# Minibinder design review: Lapidilactobacillus cysteine desulfurase

The target was cysteine desulfurase from Lapidilactobacillus.

Target sequence: MAKDEVKVLGDERVFKISSKIKKYALLDVGFVKSNRGRFQLERPLNGETPYGASYKLKVTIGEDLDTLKMAVTDPSGLKAVNIFKDEKNVSVVEQFNFQIENLVERDILVVAPA

Starting binder sequence: MSEKEKEEMVEEGKRMTRKILKRPKTEEEIYIPEFVYDDLVDLAGMDVSKKELLKKLNELRELYKKYMGDEPLNN

Folding the sequences together gives this model.
């Protein structure tokens, strides 16, 4: 798979860096630039005030805007989670899709059809 | 903690991550260890305690064992 593309565990779609991507858009949607110049986004998928820890969406885009890493993890960030296989995760999946739609609207990602 | 100690911890993390990446596996499995290594590098660039940096390195060591078993890092 190309370095600017990724699949998420349990999701058939391919996510790719948009050819229109701009550094200012990354910062506007909440990416933070790391010490090594990577752009990193971390979003909880349970809303603002979960009682326990939430699944996380993690996205990293390289300094040169040409590498894409993305995963949905458990709260520790150490375990990839398939949120799509269990119907009780419908709210988590809706939050994941909302985050993806925002990234697409801001010209950060494009989505290939499943 | 000395800069040499930080460099040794980061180098260990880099070696572990590189060996995990060479295995054929799903991209999600690769990205979890890389996320942890990125955190290690970021912490090493901050004024944090040895304990905090070692905690992150130990998380990466746990992932290395999960993906690589008992494979020696230097062999």
């Amino acid at each position: 798979m190309a370095k600017d593309e990724v699949k998420v565990l349990g999701d058939e779609r391919v996510f790719k860096i948009s050819s229109k991507i701009k550094k200012y858009a990354l910062l506007d949607v909440g990416f933070v630039k790391s010490n090594r110049g990577r752009f990193q986004l971390e979003r909880p998928l349970n809303g603002e005030t979960p009682y326990g820890a939430s699944y996380k969406l993690k996205v990293t885009i390289g300094e040169d805007l040409d590498t894409l890493k993305m995963a949905v993890t458990d709260p520790s960030g150490l375990k990839a989670v398939n949120i799509f296989k269990d119907e009780k995760n419908v709210s988590v999946v809706e939050q994941f899709n909302f985050q993806i739609e925002n990234l697409v609207e801001r010209d950060i990602l494009v989505v290939a059809p499943a | 903690m000395s800069e040499k100690e930080k460099e040794e911890m980061v180098e260990e993390g880099k070696r572990m991550t590189r060996k995990i990446l060479k295995r054929p596996k799903t991209e999600e499995e690769i990205y979890i260890p890389e996320f942890v290594y990125d955190d290690l590098v970021d912490l090493a660039g901050m004024d944090v305690s040895k304990k905090e940096l070692l905690k992150k390195l130990n998380e990466l060591r746990e992932l290395y064992k999960k993906y690589m078993g008992d494979e020696p890092l230097n062999n």

Every structure and outcome here came from a computational prediction, and none from an assay.

## Y31W, E34R and D42E

The first mutant combined Y31W, E34R and D42E in the binder's second helix, and the calculation strongly disfavored it. In the starting design, Tyr31 lay against target Val6 and Lys69, Glu34 formed a salt bridge with that lysine, and Asp42 paired with target Arg38. The mutant could not be placed reliably on the target. Arginine facing Lys69 may have been repelled, although the larger ring and longer acid could also have contributed.

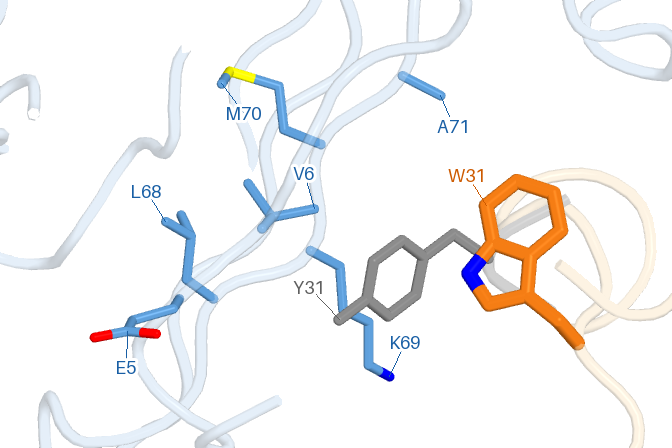
Y31W laid onto the earlier pose near target Val6 and Lys69, with the old side chain gray, the new one orange and target residues blue. Each close-up shows one of several predicted models, with close polar atoms joined by dashes; some don't hold up in repeat predictions, and the text doesn't count them.

## I32E

I32E, made alone in the starting design, was also strongly disfavored. Ile32 in helix 2 had made a hydrophobic contact with target Leu78, and with glutamate no dependable complex emerged. A likely reason was the cost of stripping water from a carboxylate beside a leucine that offers it no polar partner.

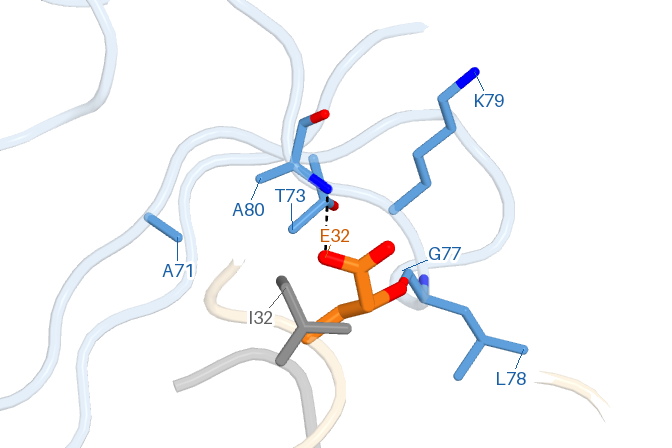
I32E beside target Thr73, Leu78, Lys79 and Ala80.

## K14R, F35W and K66R

The calculation favored the combination of K14R, F35W and K66R, which became the working design. Phe35 in helix 2 had rested on target Lys58, Lys69 and Met70. Tryptophan, larger and able to donate a hydrogen bond, kept those contacts, reached target Val59, Thr60 and Ala71, and hydrogen-bonded to Thr60. In helix 3, Arg66 bonded to the backbone of target Leu78, where lysine had made no lasting contact. Position 14 in helix 1 had no steady partner before or after.

Elsewhere, binder Asp39 gained links to target Arg38 and Gln40, while binder Asp42 traded a hydrogen bond with target Asn35 for one with Ser34. The contacts pointed to F35W and K66R, but did not establish either edit's share.

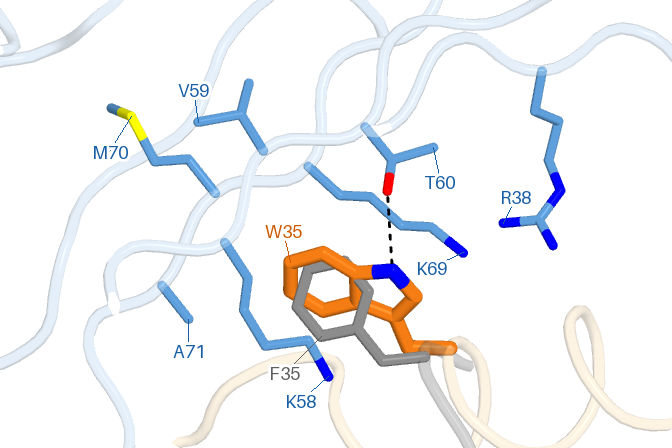
F35W among target Lys58, Val59, Thr60, Lys69, Met70 and Ala71.

## E34R, D42P and E59G

A mutant carrying E34R, D42P and E59G was heavily disfavored relative to the working design. It removed three binder acids: Glu34, paired with target Lys69; Asp42, engaged with target Ser34, Arg36 and Arg38; and Glu59, which met target Leu78 from helix 3. No trustworthy placement remained. Charge reversal was one possible cause, and the tendency of proline and glycine to unsettle helices was another.

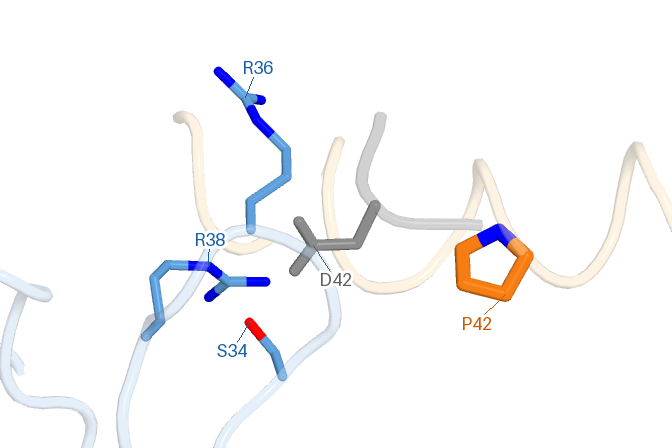
D42P overlaid on the earlier pose, with target Ser34, Arg36 and Arg38.

## E28R, E34Q and L63E

Together, E28R, E34Q and L63E were strongly disfavored by the calculation. Binder Glu28 in helix 2 had touched target Leu9, Glu34 had bridged to target Lys69, and Leu63 in helix 3 had leaned on target Leu78. The mutant's position was too uncertain to read new contacts. As with I32E, a charge beside Leu78 was a plausible liability, though it could not be separated from the other edits.

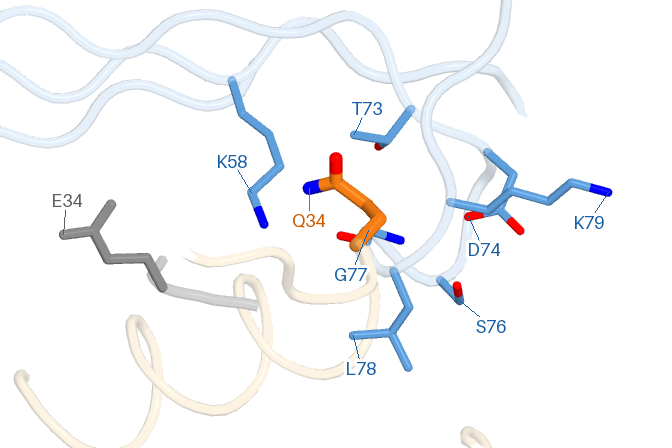
E34Q superposed on the earlier pose, in a view including target Lys58, Thr73 and Leu78.

## E34G

The single edit E34G was sharply disfavored. It removed the binder's Glu34 salt bridge to target Lys69 and left no reliable complex. The lost charge pair may have mattered in this design, but flexible glycine directly after binder Pro33 could also have loosened helix 2. The result therefore did not prove that an acid was required.

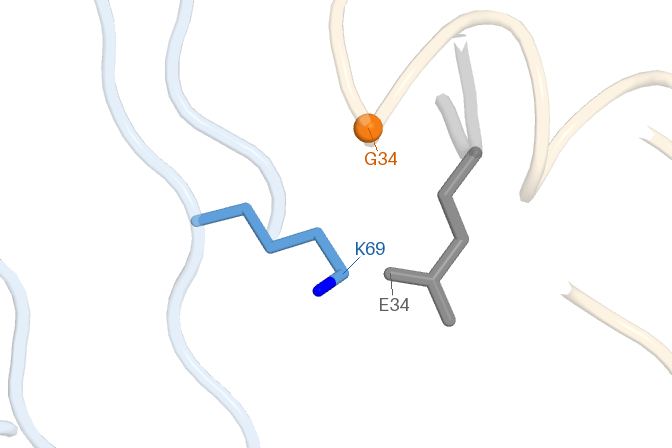
E34G opposite target Lys69.

## I30W, G45K and M46I

The calculation strongly disfavored I30W, G45K and M46I as a set. Ile30 in helix 2 had contacted target Ala80. Gly45, at the end of that helix, had only grazed target Asn35, while Met46 in the following loop sat against it. Extra bulk or branching may have crowded either end of the interface, but the prediction was too unsettled to show this.

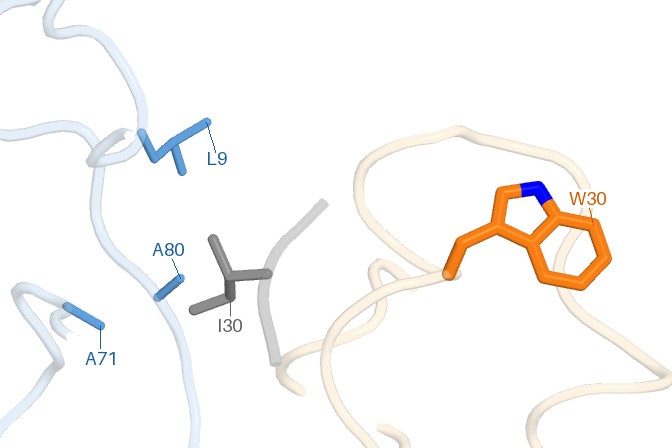
I30W laid onto the earlier pose beside target Leu9, Ala71 and Ala80.

## E59Q

E59Q left the outcome essentially unchanged and was not kept. Glutamine in helix 3 lay against target Leu78 as glutamate had, suggesting that this contact did not need a charge. Binder Asp42 lost its hydrogen bond to target Ser34, its packing against Arg36 and its salt bridge to Arg38, with no evident net cost.

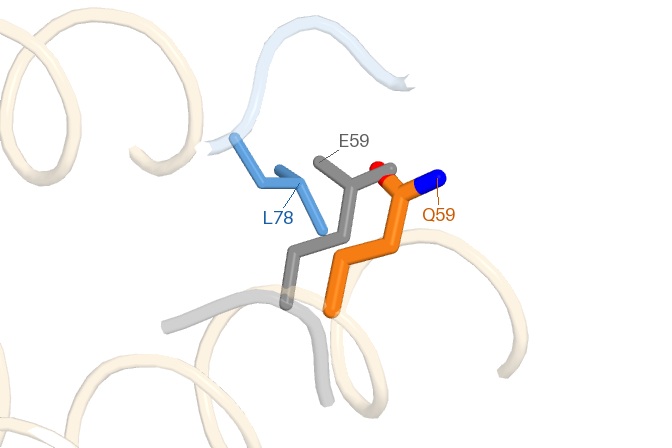
E59Q next to target Leu78.

## E34R, D38E and D39N

Combining E34R, D38E and D39N gave a heavily disfavored mutant. Along helix 2, Glu34 and Asp38 had both paired with target Lys69, and Asp39 had engaged target Arg38 and Gln40. The edits reversed one charge, moved another outward and removed the third, and no credible binding arrangement resulted. A poorer match to this basic patch was a reasonable inference, without singling out any edit.

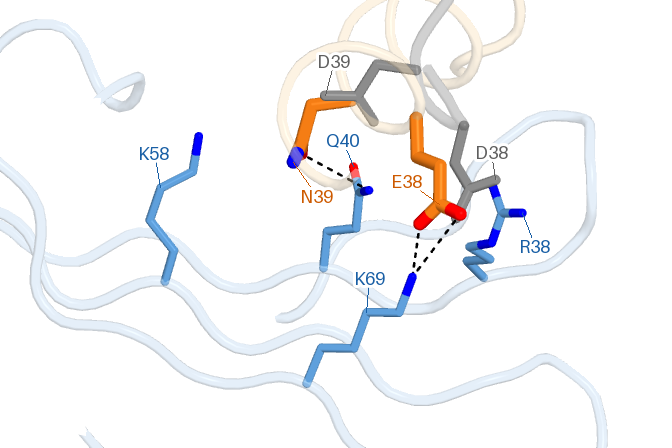
D38E and D39N with target Arg38, Gln40, Lys58 and Lys69.

## E28Q

The calculation was indifferent to E28Q, so the working design kept glutamate. Binder Glu28 had touched target Leu9, whereas glutamine also reached target Val8, Ala71 and Ala80. A neutral side chain of similar size apparently suited these nonpolar neighbors, but the broader contact brought no predicted advantage.

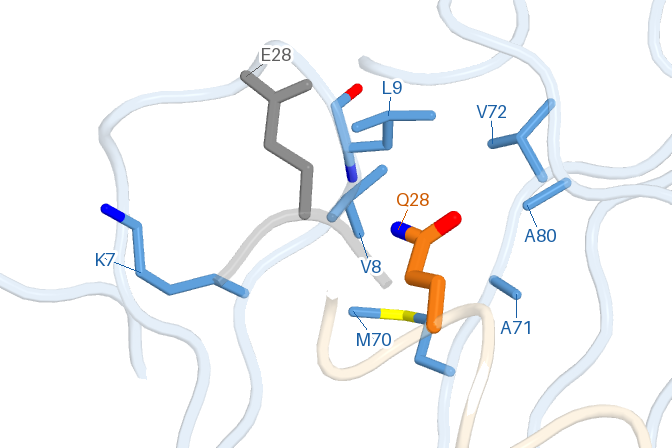
E28Q near target Val8, Leu9, Ala71 and Ala80, with the old binder laid onto the new pose.

## E28Q, E34L and R66K

When E28Q was joined by E34L and R66K, the mutant was strongly disfavored. Leucine could not reproduce the salt bridge from binder Glu34 to target Lys69, and lysine replaced the arginine that had bonded to the backbone of target Leu78. The new contacts could not be assigned with confidence. Since E28Q alone had been neutral, suspicion fell on the other two edits or on the combination.

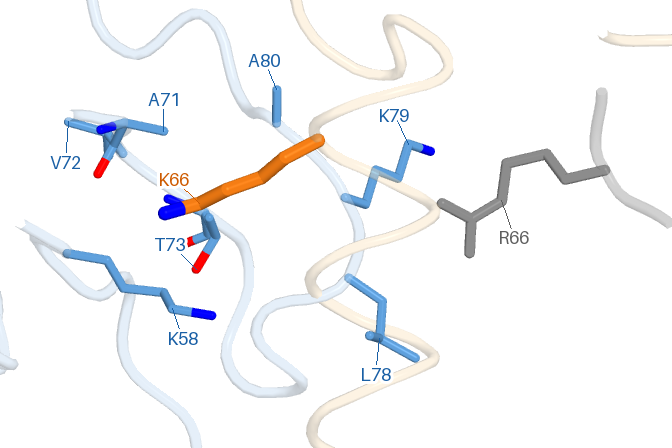
R66K overlaid on the earlier pose, with target Thr73, Leu78 and Lys79.

## R66M

R66M on its own was disfavored, though less severely. Methionine lacks the side-chain donors with which binder Arg66 had hydrogen-bonded to the backbone of target Leu78, and the binder's placement became uncertain. This supported a useful role for arginine, whose reach and guanidinium group may have helped hold helix 3 against that target loop.

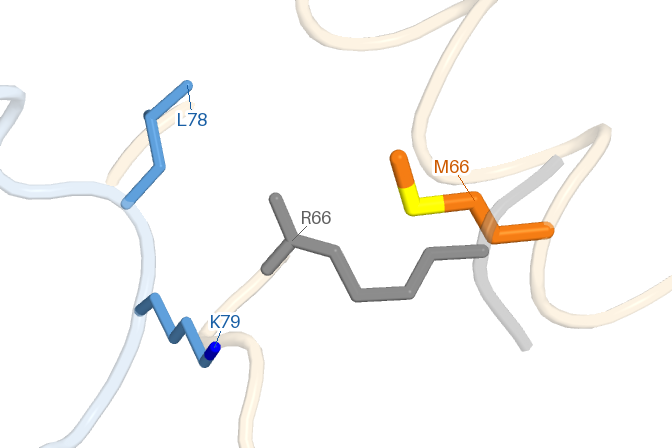
R66M beside target Leu78 and Lys79.

## E27Q

The calculation strongly disfavored E27Q. Glu27 in the binder's second helix had made no persistent contact with the target, yet exchanging its acid for an amide left no dependable complex. The contacts did not explain this result.

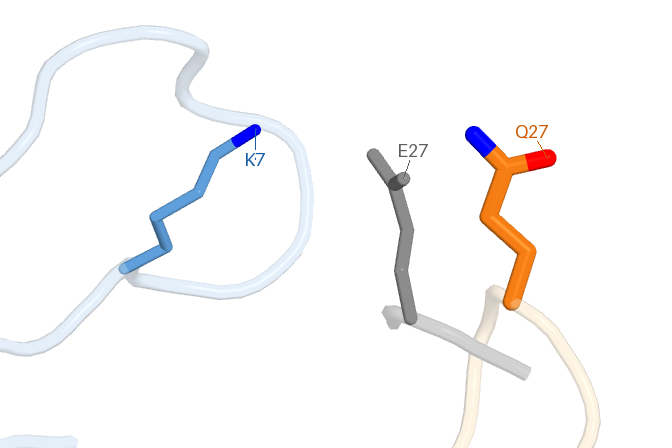
E27Q superposed on the earlier pose, with target Lys7.

## K25P, D38E and E52D

The mutant with K25P, D38E and E52D was heavily disfavored too. Of these binder positions, only Asp38 had a steady partner, target Lys69. Lys25 in a loop and Glu52 in helix 3 had none. The mutant found no reliable position, perhaps because the longer acid misplaced its charge or proline constrained the loop. D38E had now appeared in two disfavored mutants, both with other edits.

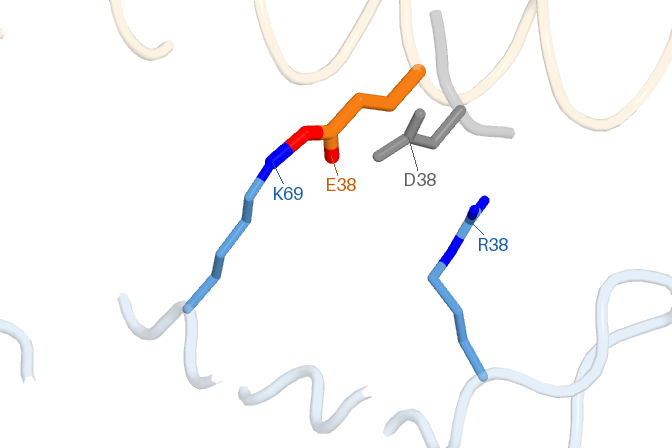
D38E near target Arg38 and Lys69.

## P33V

P33V was strongly favored by the calculation and entered the working design. Neither proline nor valine at this helix 2 position made steady contact with the target, but the binder shifted. Its Glu28 gained a hydrogen bond to the backbone of target Leu9 and a contact with Ala80, and its Tyr31 reached target Lys58. Binder Trp35 gave up target Thr60 and Lys69, and now lay against Gln40, Glu42 and Lys58.

The effect was probably indirect. Proline lacks the backbone amide hydrogen used in helical hydrogen bonding, so replacing it may have made helix 2 more regular and presented the neighboring side chains better.

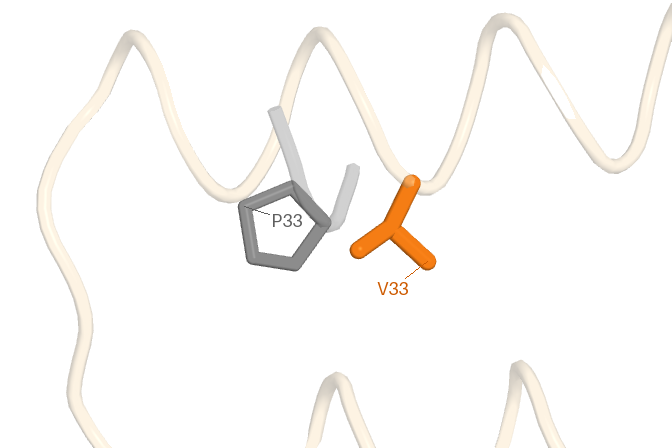
P33V in the binder, with no target residue close enough to be drawn.

## E34D, V36F and D42W

Against the new working design, E34D, V36F and D42W were strongly disfavored. In helix 2, Glu34 had paired with target Lys69, Val36 had just brushed target Leu78, and Asp42 had sat against target Ser34 and Asn35, bonding to the latter's backbone. No convincing complex was predicted. The shorter acid may have fallen short of the lysine, or the two aromatic rings may have needed more room than was available.

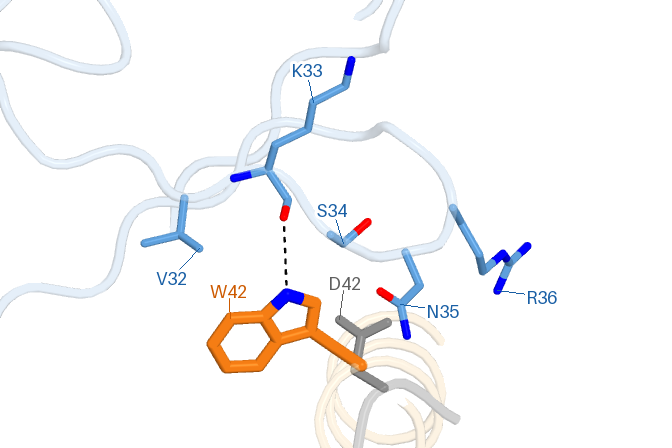
D42W beside target Ser34, Asn35 and Arg36.

## P24A, E28Q and E34L

P24A, E28Q and E34L together were neither favored nor disfavored, and were not carried forward. Binder loop position 24 had no steady target contact in either form. Gln28 kept the contact with target Ala71, lost Ala80, and bonded to the backbone of target Lys7 instead of Leu9. Leu34 lost the salt bridge to target Lys69 and found no replacement partner.

That bridge was thus dispensable here, although E28Q and E34L had been strongly disfavored alongside R66K. Retaining Arg66, or having Val33 or Ala24, could have made the difference.

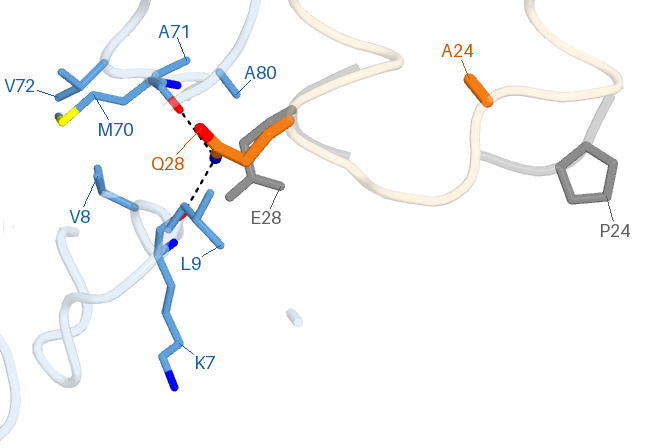
E28Q and P24A with target Lys7, Leu9, Ala71 and Ala80.

## The design with K14R, P33V, F35W and K66R

The best design overall carried K14R, P33V, F35W and K66R. The calculation strongly favored it over the start, and its interface was predicted with confidence.

Final binder sequence: MSEKEKEEMVEEGRRMTRKILKRPKTEEEIYIVEWVYDDLVDLAGMDVSKKELLKKLNELRELYKRYMGDEPLNN

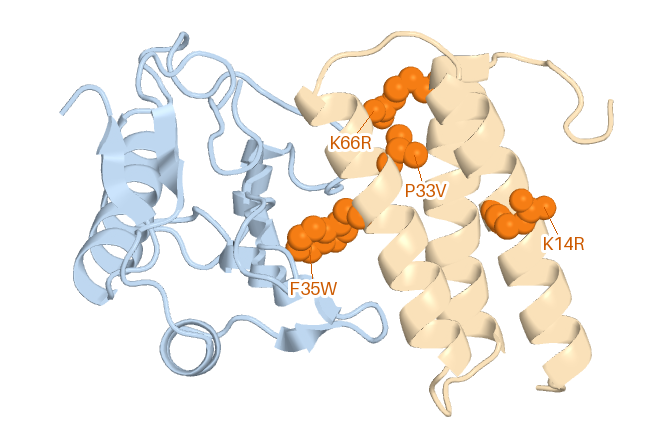
The whole final complex, with the target pale blue, the binder pale orange and side chains that differ from the start as orange spheres.

The predictions favored a binder that laid helix 2 across the target's strands, with aromatic side chains at positions 31 and 35. Tyr31 contacted target Lys58, Thr60 and Lys69 through Ala71, and hydrogen-bonded to Val59 and Thr60, while Trp35 covered target Gln40, Glu42 and Lys58. Neither position was edited alone. The clearest gain came from valine in place of proline at binder position 33, which itself had no steady target contact.

Around target Leu78, the favored design offered hydrophobic Ile32 and Leu63, further packing from Glu59 and Glu62, and an Arg66 hydrogen bond to the target backbone. Elsewhere it used short acids, with binder Asp38 pairing with target Arg36 and Arg38, and binder Asp42 meeting target Ser34 and Asn35. Binder positions 28 and 59 accepted either glutamate or glutamine. Glu34 complemented target Lys69, although leucine was tolerated in one mutant that carried Val33.

The predictions argued most directly against glutamate at binder position 32, glycine at 34, methionine at 66 and, for no evident reason, glutamine at 27, all tested while Pro33 was present. Arginine at 34, a longer acid at 38, a charge at 63, proline at 42 and large aromatics at 30, 36 or 42 were disfavored only in combinations, so the case against each was weaker.